Reshaping a nanobody against a bacterial nucleoside phosphorylase

The starting design is a 118-residue nanobody that sits against the strands and loops of a pyrimidine/purine nucleoside phosphorylase from Gallionella sp. All structures and changes in binding here are computed, and none is measured.

Target: MSDKFENVSVGKIANVFFDGKCVSHSVYFADGTRKTCGVIMPNSQLNFEVGVPELMEITGGTCQVKIKGESAFKTYTAGTSFKVAENSSFDIHAGADAVNYVCSFG

Starting nanobody: QVQLQESGGGLVQAGGSLRLSCAASGYISEDYRMGWYRQAPGKEREFVAAIDDLGRRIYADSVKGRFTISRDNAKNTVYLQMNSLKPEDTAVYYCAAGPIGNGRPAYWGQGTQVTVSS

Predicted starting complex, target first:
Amino acid sequence: MSDKFENVSVGKIANVFFDGKCVSHSVYFADGTRKTCGVIMPNSQLNFEVGVPELMEITGGTCQVKIKGESAFKTYTAGTSFKVAENSSFDIHAGADAVNYVCSFG
Amino acid sequence: QVQLQESGGGLVQAGGSLRLSCAASGYISEDYRMGWYRQAPGKEREFVAAIDDLGRRIYADSVKGRFTISRDNAKNTVYLQMNSLKPEDTAVYYCAAGPIGNGRPAYWGQGTQVTVSS
């Protein structure tokens, strides 16, 4: 799998969450879709409430994720992904290393 | 330029509920986050909740599970539903809007007072 998106537009202003613990840029594809490409800083425990459905693809590092309604955290490493339903939420915990991800919407 | 107008503040007993509204006038780009901050007397203004154009929401730990932010894009309005209110929620609540990326709102409302009596 390529480590790059080809022929995309990138939003110049970063999306900054939780005082800088999560930072992403929006990526715009020729077909009109938007994804975000981002990082969760080491030693972060964050919660995201989701509007439209999301696909979170982990591209680097390791995290623990608990999706609303599930009983336990699960481990996700680079090359793995999880889906979050419309109007749901997830907790995501980064350990000693930063977690890199791509988020798709809808 | 954007103007934000809050409403819905008031006096409420502990355990009660209150709903704040913030109507935005002027152009707000689809990449702007809207949200709420609050400031109690003698304290720094603190983050409460935010929502983006796709409905992704974040909350301060102190309000998570009690407050819900929502957005009506057709009315260009955000709401803060505040349940299980506590005296420590007493503050001036400010609506805010700004570019998602800089972490600081570019636009502020005038504030609306929320007072929670014990």

Numbering runs sequentially along each chain, without an antibody scheme. The nanobody's CDR2 runs alongside target residues 49 to 52, making backbone hydrogen bonds, while CDR3 lies along target residues 13 to 17. CDR1 reaches the target's Phe17 and Arg34. Each mutant is built on, and compared with, the best design so far, called the template.

Better, worse or tie: how would you tag R56V with R57M? Prediction: worse. In CDR2, Arg56 packs against the target's Phe48 and forms a salt bridge with Glu54, while Arg57 engages target Glu49 and Val50. The mutant has no reliable pose. Removing two positive charges beside acidic residues is a plausible cause.

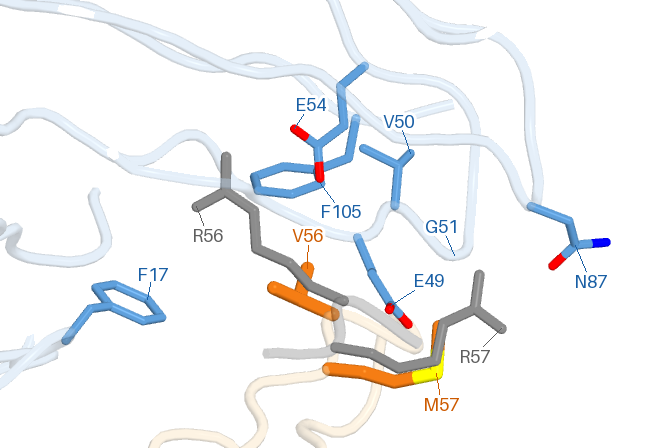
R56V and R57M near target Glu49 and Glu54, with old side chains gray, new ones orange and target residues blue. Throughout, dashed lines are the polar contacts of just the one model drawn; some don't hold up in repeat predictions, and the text doesn't count them.

Does L54F with G101T make a stronger or weaker binder? Prediction: stronger. In CDR2, Phe54 keeps leucine's contacts with the target's Arg34 and Phe105 and its backbone bond to Val52, and now packs against Val52 too. In CDR3, Thr101 loses glycine's backbone bond to target Ala14. The larger ring may fill its site better, though the swaps are not tested separately. Both enter the template.

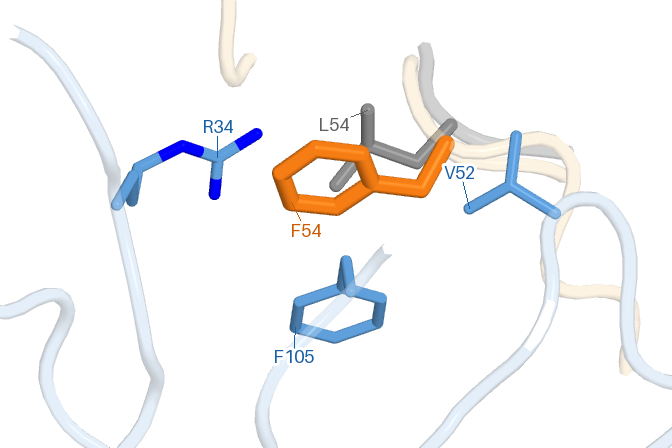
L54F with target Arg34, Val52 and Phe105.

Which binds more strongly, the template or a mutant with R33D and I100G? Prediction: the mutant. Arg33 in CDR1 and Ile100 in CDR3 give up their hold on the target's Val16 and Phe17, and their replacements only graze this stretch. However, the binder's Thr101 now bonds to the Val16 backbone and packs against Phe17, and its Arg57 gains a salt bridge to Glu49. Smaller side chains may let CDR3 resettle. Both swaps stay.

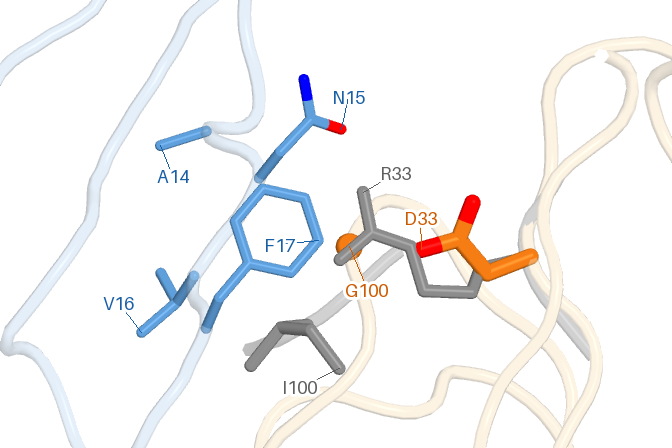
I100G and R33D by target Asn15, Val16 and Phe17, with the old binder laid onto the new pose.

What do G55Q and R57Y do to affinity? Prediction: they reduce it sharply. Gly55 and Arg57 pair their backbones with the target's Gly51 and Glu49, and the mutant finds no dependable pose. Glutamine may crowd this close approach, and tyrosine cannot replace arginine's salt bridge.

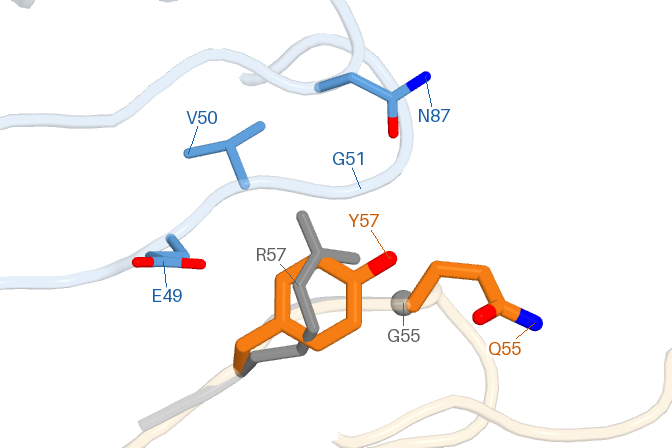
R57Y and G55Q by target Glu49, Val50 and Gly51, with the mutant laid onto the earlier pose.

Does P99R with A106Y give the target a stronger partner? Prediction: no, an equivalent one. In CDR3, Arg99 packs against the target's Ile13 as proline does, and Tyr106 joins it where alanine has no steady contact. Meanwhile, the binder's Gly55 loses its backbone bond to Gly51, so gains and losses may cancel. The template stands.

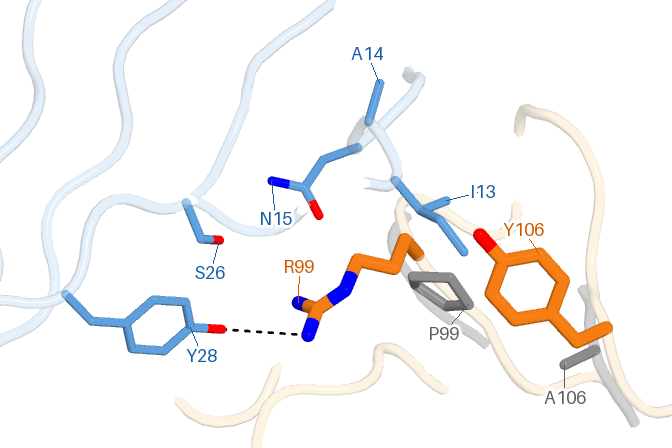
P99R and A106Y near target Ile13, Asn15 and Tyr28.

Does D53V with N102D compromise recognition? Prediction: yes, severely. Asp53 in CDR2 forms a salt bridge with the target's Arg34, and Asn102 in CDR3 bonds to the Val16 backbone and lies against Asp19. No convincing pose emerges. Valine removes a charge pair and the new aspartate could repel Asp19, so either swap may be responsible.

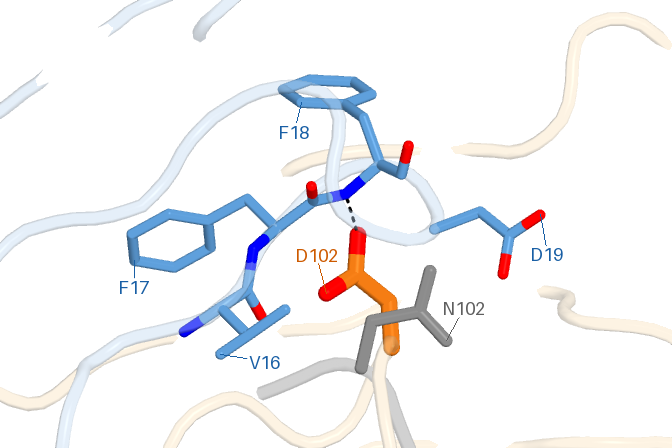
N102D with target Val16, Phe17, Phe18 and Asp19.

Is F54L with N102G better, worse or a tie? Prediction: much worse. Leu54 still reaches the target's Val52 and Phe105 but loses Arg34, and Gly102 gives up the bond to Val16 and the contact with Asp19. Both loops appear to loosen their grip.

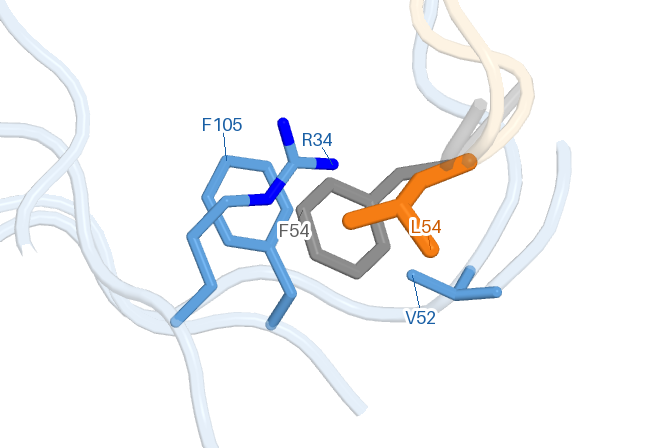
F54L with target Arg34, Val52 and Phe105.

Is P99R alone a stronger or weaker binder than the template? Prediction: stronger. Both side chains pack against the target's Ile13, so the contacts do not explain the gain. The earlier tie suggests that A106Y offsets it. Arg99 joins the template.

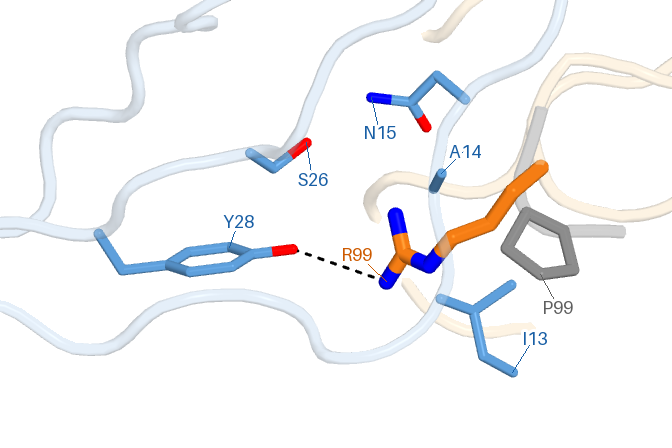
P99R near target Ile13, Asn15 and Ser26.

How does I58D rank against the template? Prediction: the template binds far more strongly. Ile58 in CDR2 nestles against the target's Phe17, Phe18 and Phe48, whereas aspartate only brushes the first two. The binder's Arg57 also loses its salt bridge, and a new hydrogen bond from its Thr101 does not compensate. A charge is probably costly among these oily rings.

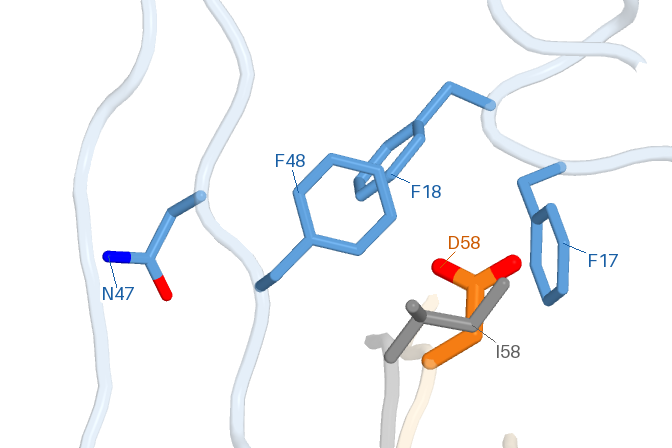
I58D with target Phe17, Phe18 and Phe48.

What does N102K do to affinity? Prediction: it lowers it greatly. Asn102 now only skims target residues Val16 to Asp19, and lysine skims Val16 alone, forming no salt bridge with Asp19. The binder's Arg57 and framework Lys64 also lose packing against target Glu49 and Asn47. The effect seems to spread, though these contacts hardly explain its size.

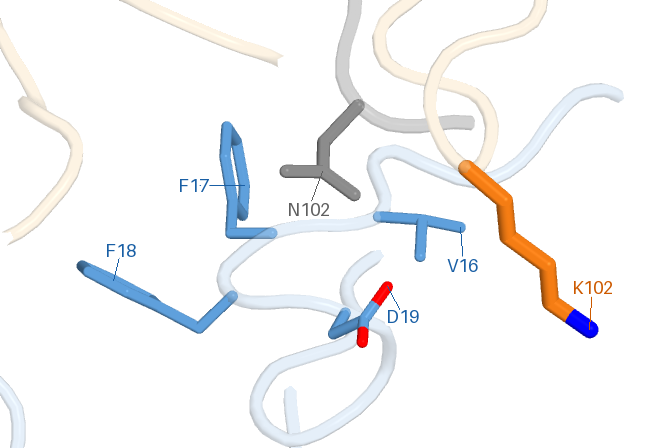
N102K beside target Val16 and Asp19.

Would R99F offer the target a stronger partner? Prediction: no, a weaker one. Phenylalanine packs against the target's Ile13 just as arginine does, leaving no clear explanation. Since arginine also beats proline, its charge or polar tip may matter.

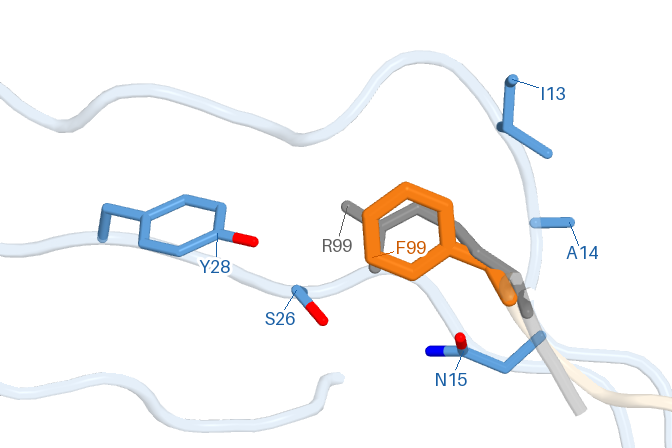
R99F near target Ile13, Asn15 and Ser26.

Is recognition compromised by D53F with G103F? Prediction: yes, badly. Phe53 trades the salt bridge with the target's Arg34 for a glancing touch, and the binder's Asp31 loses its packing there too. In CDR3, Phe103 loses glycine's faint contact with target Val16. The missing charge pair is a likely contributor, though Asp53 is never swapped alone.

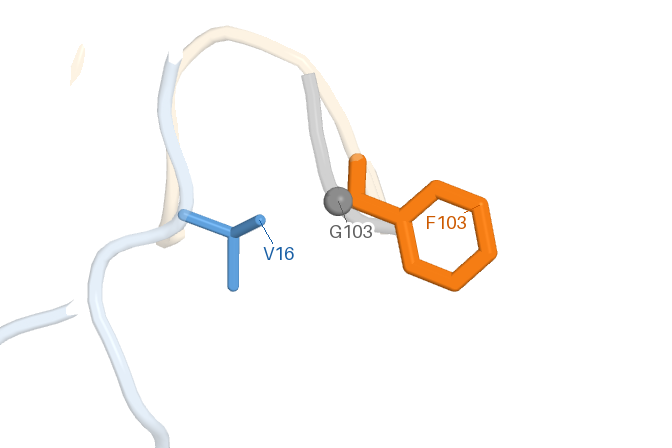
G103F with target Val16.

Which tag fits R57Q with R99L: better, worse or tie? Prediction: far worse. The template's Arg57 holds the target's Glu49 and Val50, and its Arg99 rests on Ile13. Without them the pose is uncertain. Glutamine can form hydrogen bonds but lacks the charge to pair with Glu49, which may account for part of the drop.

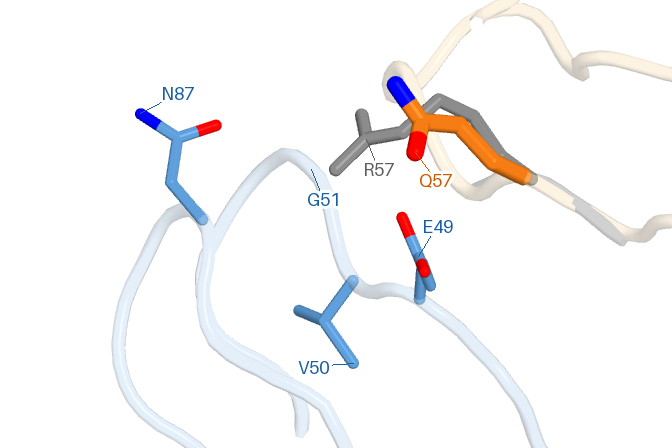
R57Q by target Glu49 and Val50, with the mutant laid onto the earlier pose.

Does R56Y bind more strongly or more weakly? Prediction: much more weakly. The contacts with the target's Phe48 and Glu54 vanish, and the nanobody adopts a different pose, with Tyr56 against target Tyr28, Gly32, Thr33 and Arg34. This single swap suggests that Arg56 helps fix the binding orientation.

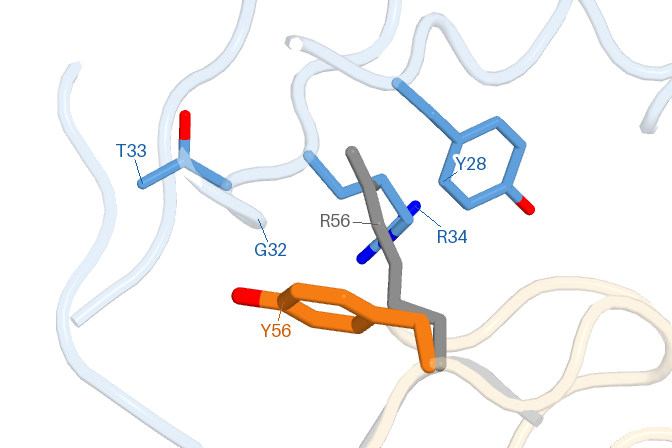
R56Y with target Tyr28, Gly32, Thr33 and Arg34, with the old binder laid onto the new pose.

Which ranks higher, Y32D with D33V or the template? Prediction: the mutant appears stronger. CDR1 position 32 has no steady contact either way, but Val33 packs against the target's Phe17, which aspartate only grazes. The binder's Arg99 also gains a hydrogen bond to Asn15. A small hydrophobic group plausibly suits the ring, although the pair shares the credit. Both swaps are kept.

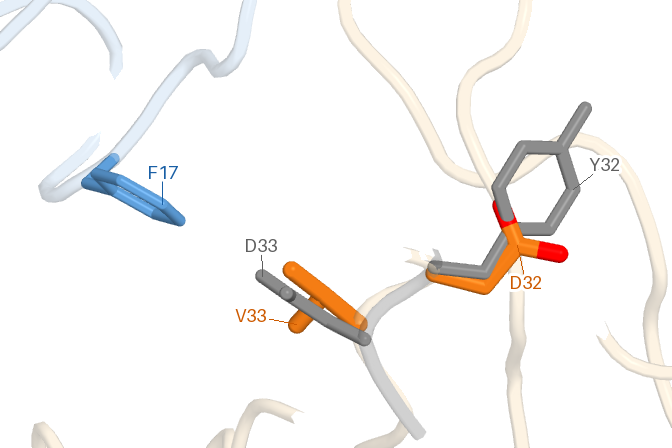
D33V and Y32D with target Phe17.

What happens to affinity with R56K and R99L? Prediction: it falls steeply. Lys56 retains the packing on the target's Phe48 and the salt bridge to Glu54. Leu99 packs against target Ile13 and Asn15 but loses arginine's hydrogen bonds to Asn15 and Ser26. That is the clearer loss, yet lysine may also be an imperfect substitute.

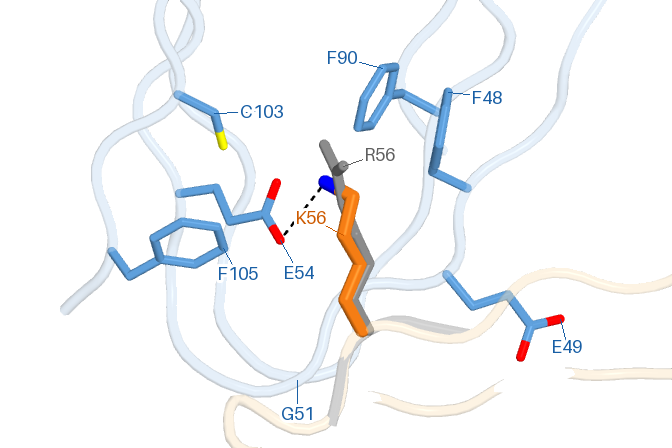
R56K near target Phe48 and Glu54.

Does the target get a stronger partner from I58L with Y59R? Prediction: no, a far weaker one. Leu58 keeps the target's Phe17 and Phe18 but misses Phe48. In CDR2, Arg59 forms a salt bridge with target Glu49, while the binder's Lys64 loses its own bridge there and its hydrogen bond to Asn47. The new charge may simply displace an existing partner.

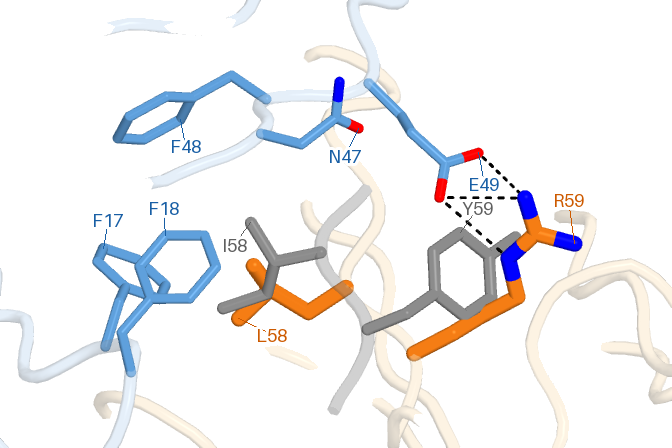
I58L and Y59R with target Phe17, Phe18, Phe48 and Glu49.

Does Y59F compromise recognition? Prediction: no, it is essentially unaffected. Either ring packs against the target's Glu49, so the hydroxyl appears dispensable. The template keeps Tyr59.

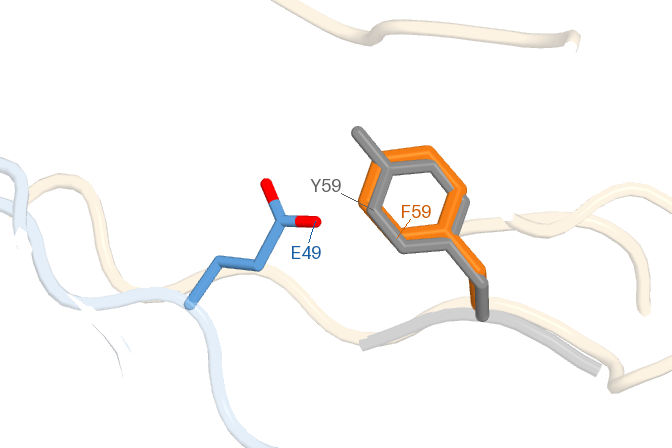
Y59F with target Glu49.

Better, worse or tie for D31I with F54I? Prediction: much worse. Asp31 in CDR1 hydrogen-bonds to the target's Tyr28 and lies against Arg34, which Phe54 also contacts. The mutant has no trustworthy pose. Isoleucine supplies neither the polar group nor the flat ring, so both swaps may weaken this patch.

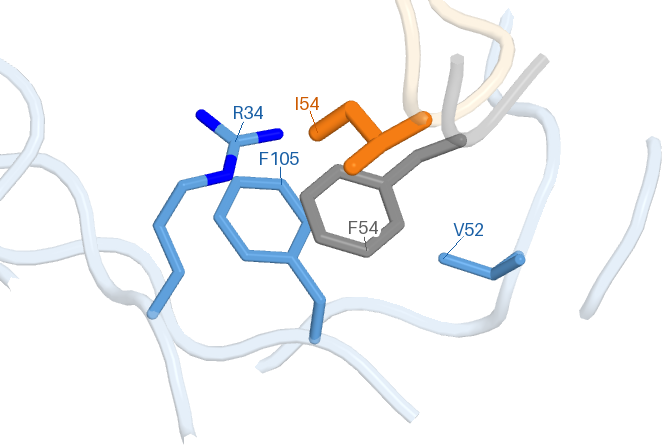
F54I with target Arg34, Val52 and Phe105.

The best design overall carries Y32D, R33V, L54F, P99R, I100G and G101T. It is predicted to bind far better than the start, with a confidently modelled interface.

Final nanobody: QVQLQESGGGLVQAGGSLRLSCAASGYISEDDVMGWYRQAPGKEREFVAAIDDFGRRIYADSVKGRFTISRDNAKNTVYLQMNSLKPEDTAVYYCAAGRGTNGRPAYWGQGTQVTVSS

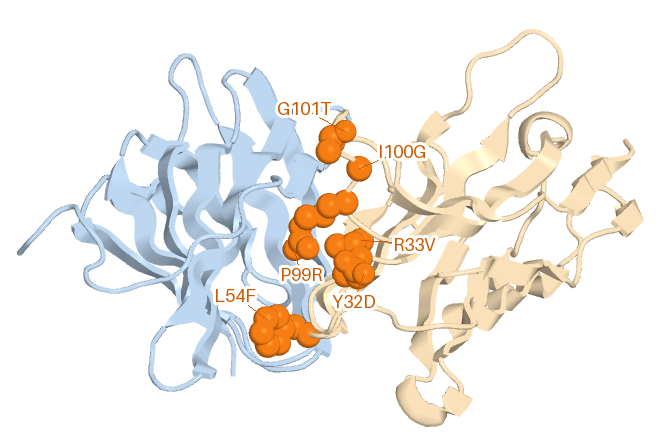
The final complex, with the target pale blue, the nanobody pale orange and side chains that differ from the start as orange spheres.

For this target, the predictions favor a CDR2 that pairs with the backbone of target residues 49 to 52 and matches the chemistry around it. That means Asp53 facing the target's Arg34, Phe54 against Arg34, Val52 and Phe105, a compact Gly55, and Arg56 and Arg57 facing Glu54 and Glu49. The binder's Ile58 suits the phenylalanine cluster, and either tyrosine or phenylalanine serves at 59, with framework Lys64 reaching target Asn47 and Glu49.

Around that core, the predictions favor a polar Asp31 by the target's Tyr28, a small hydrophobic Val33 on Phe17, and Arg99 reaching Ile13, Asn15 and Ser26, with Asn102 retained. They argue against removing the CDR2 charges, putting an acid at 58, a hydrophobic residue at 99 or lysine at 102. The evidence is firmest at 56, 58, 59, 99 and 102, where swaps are tested alone.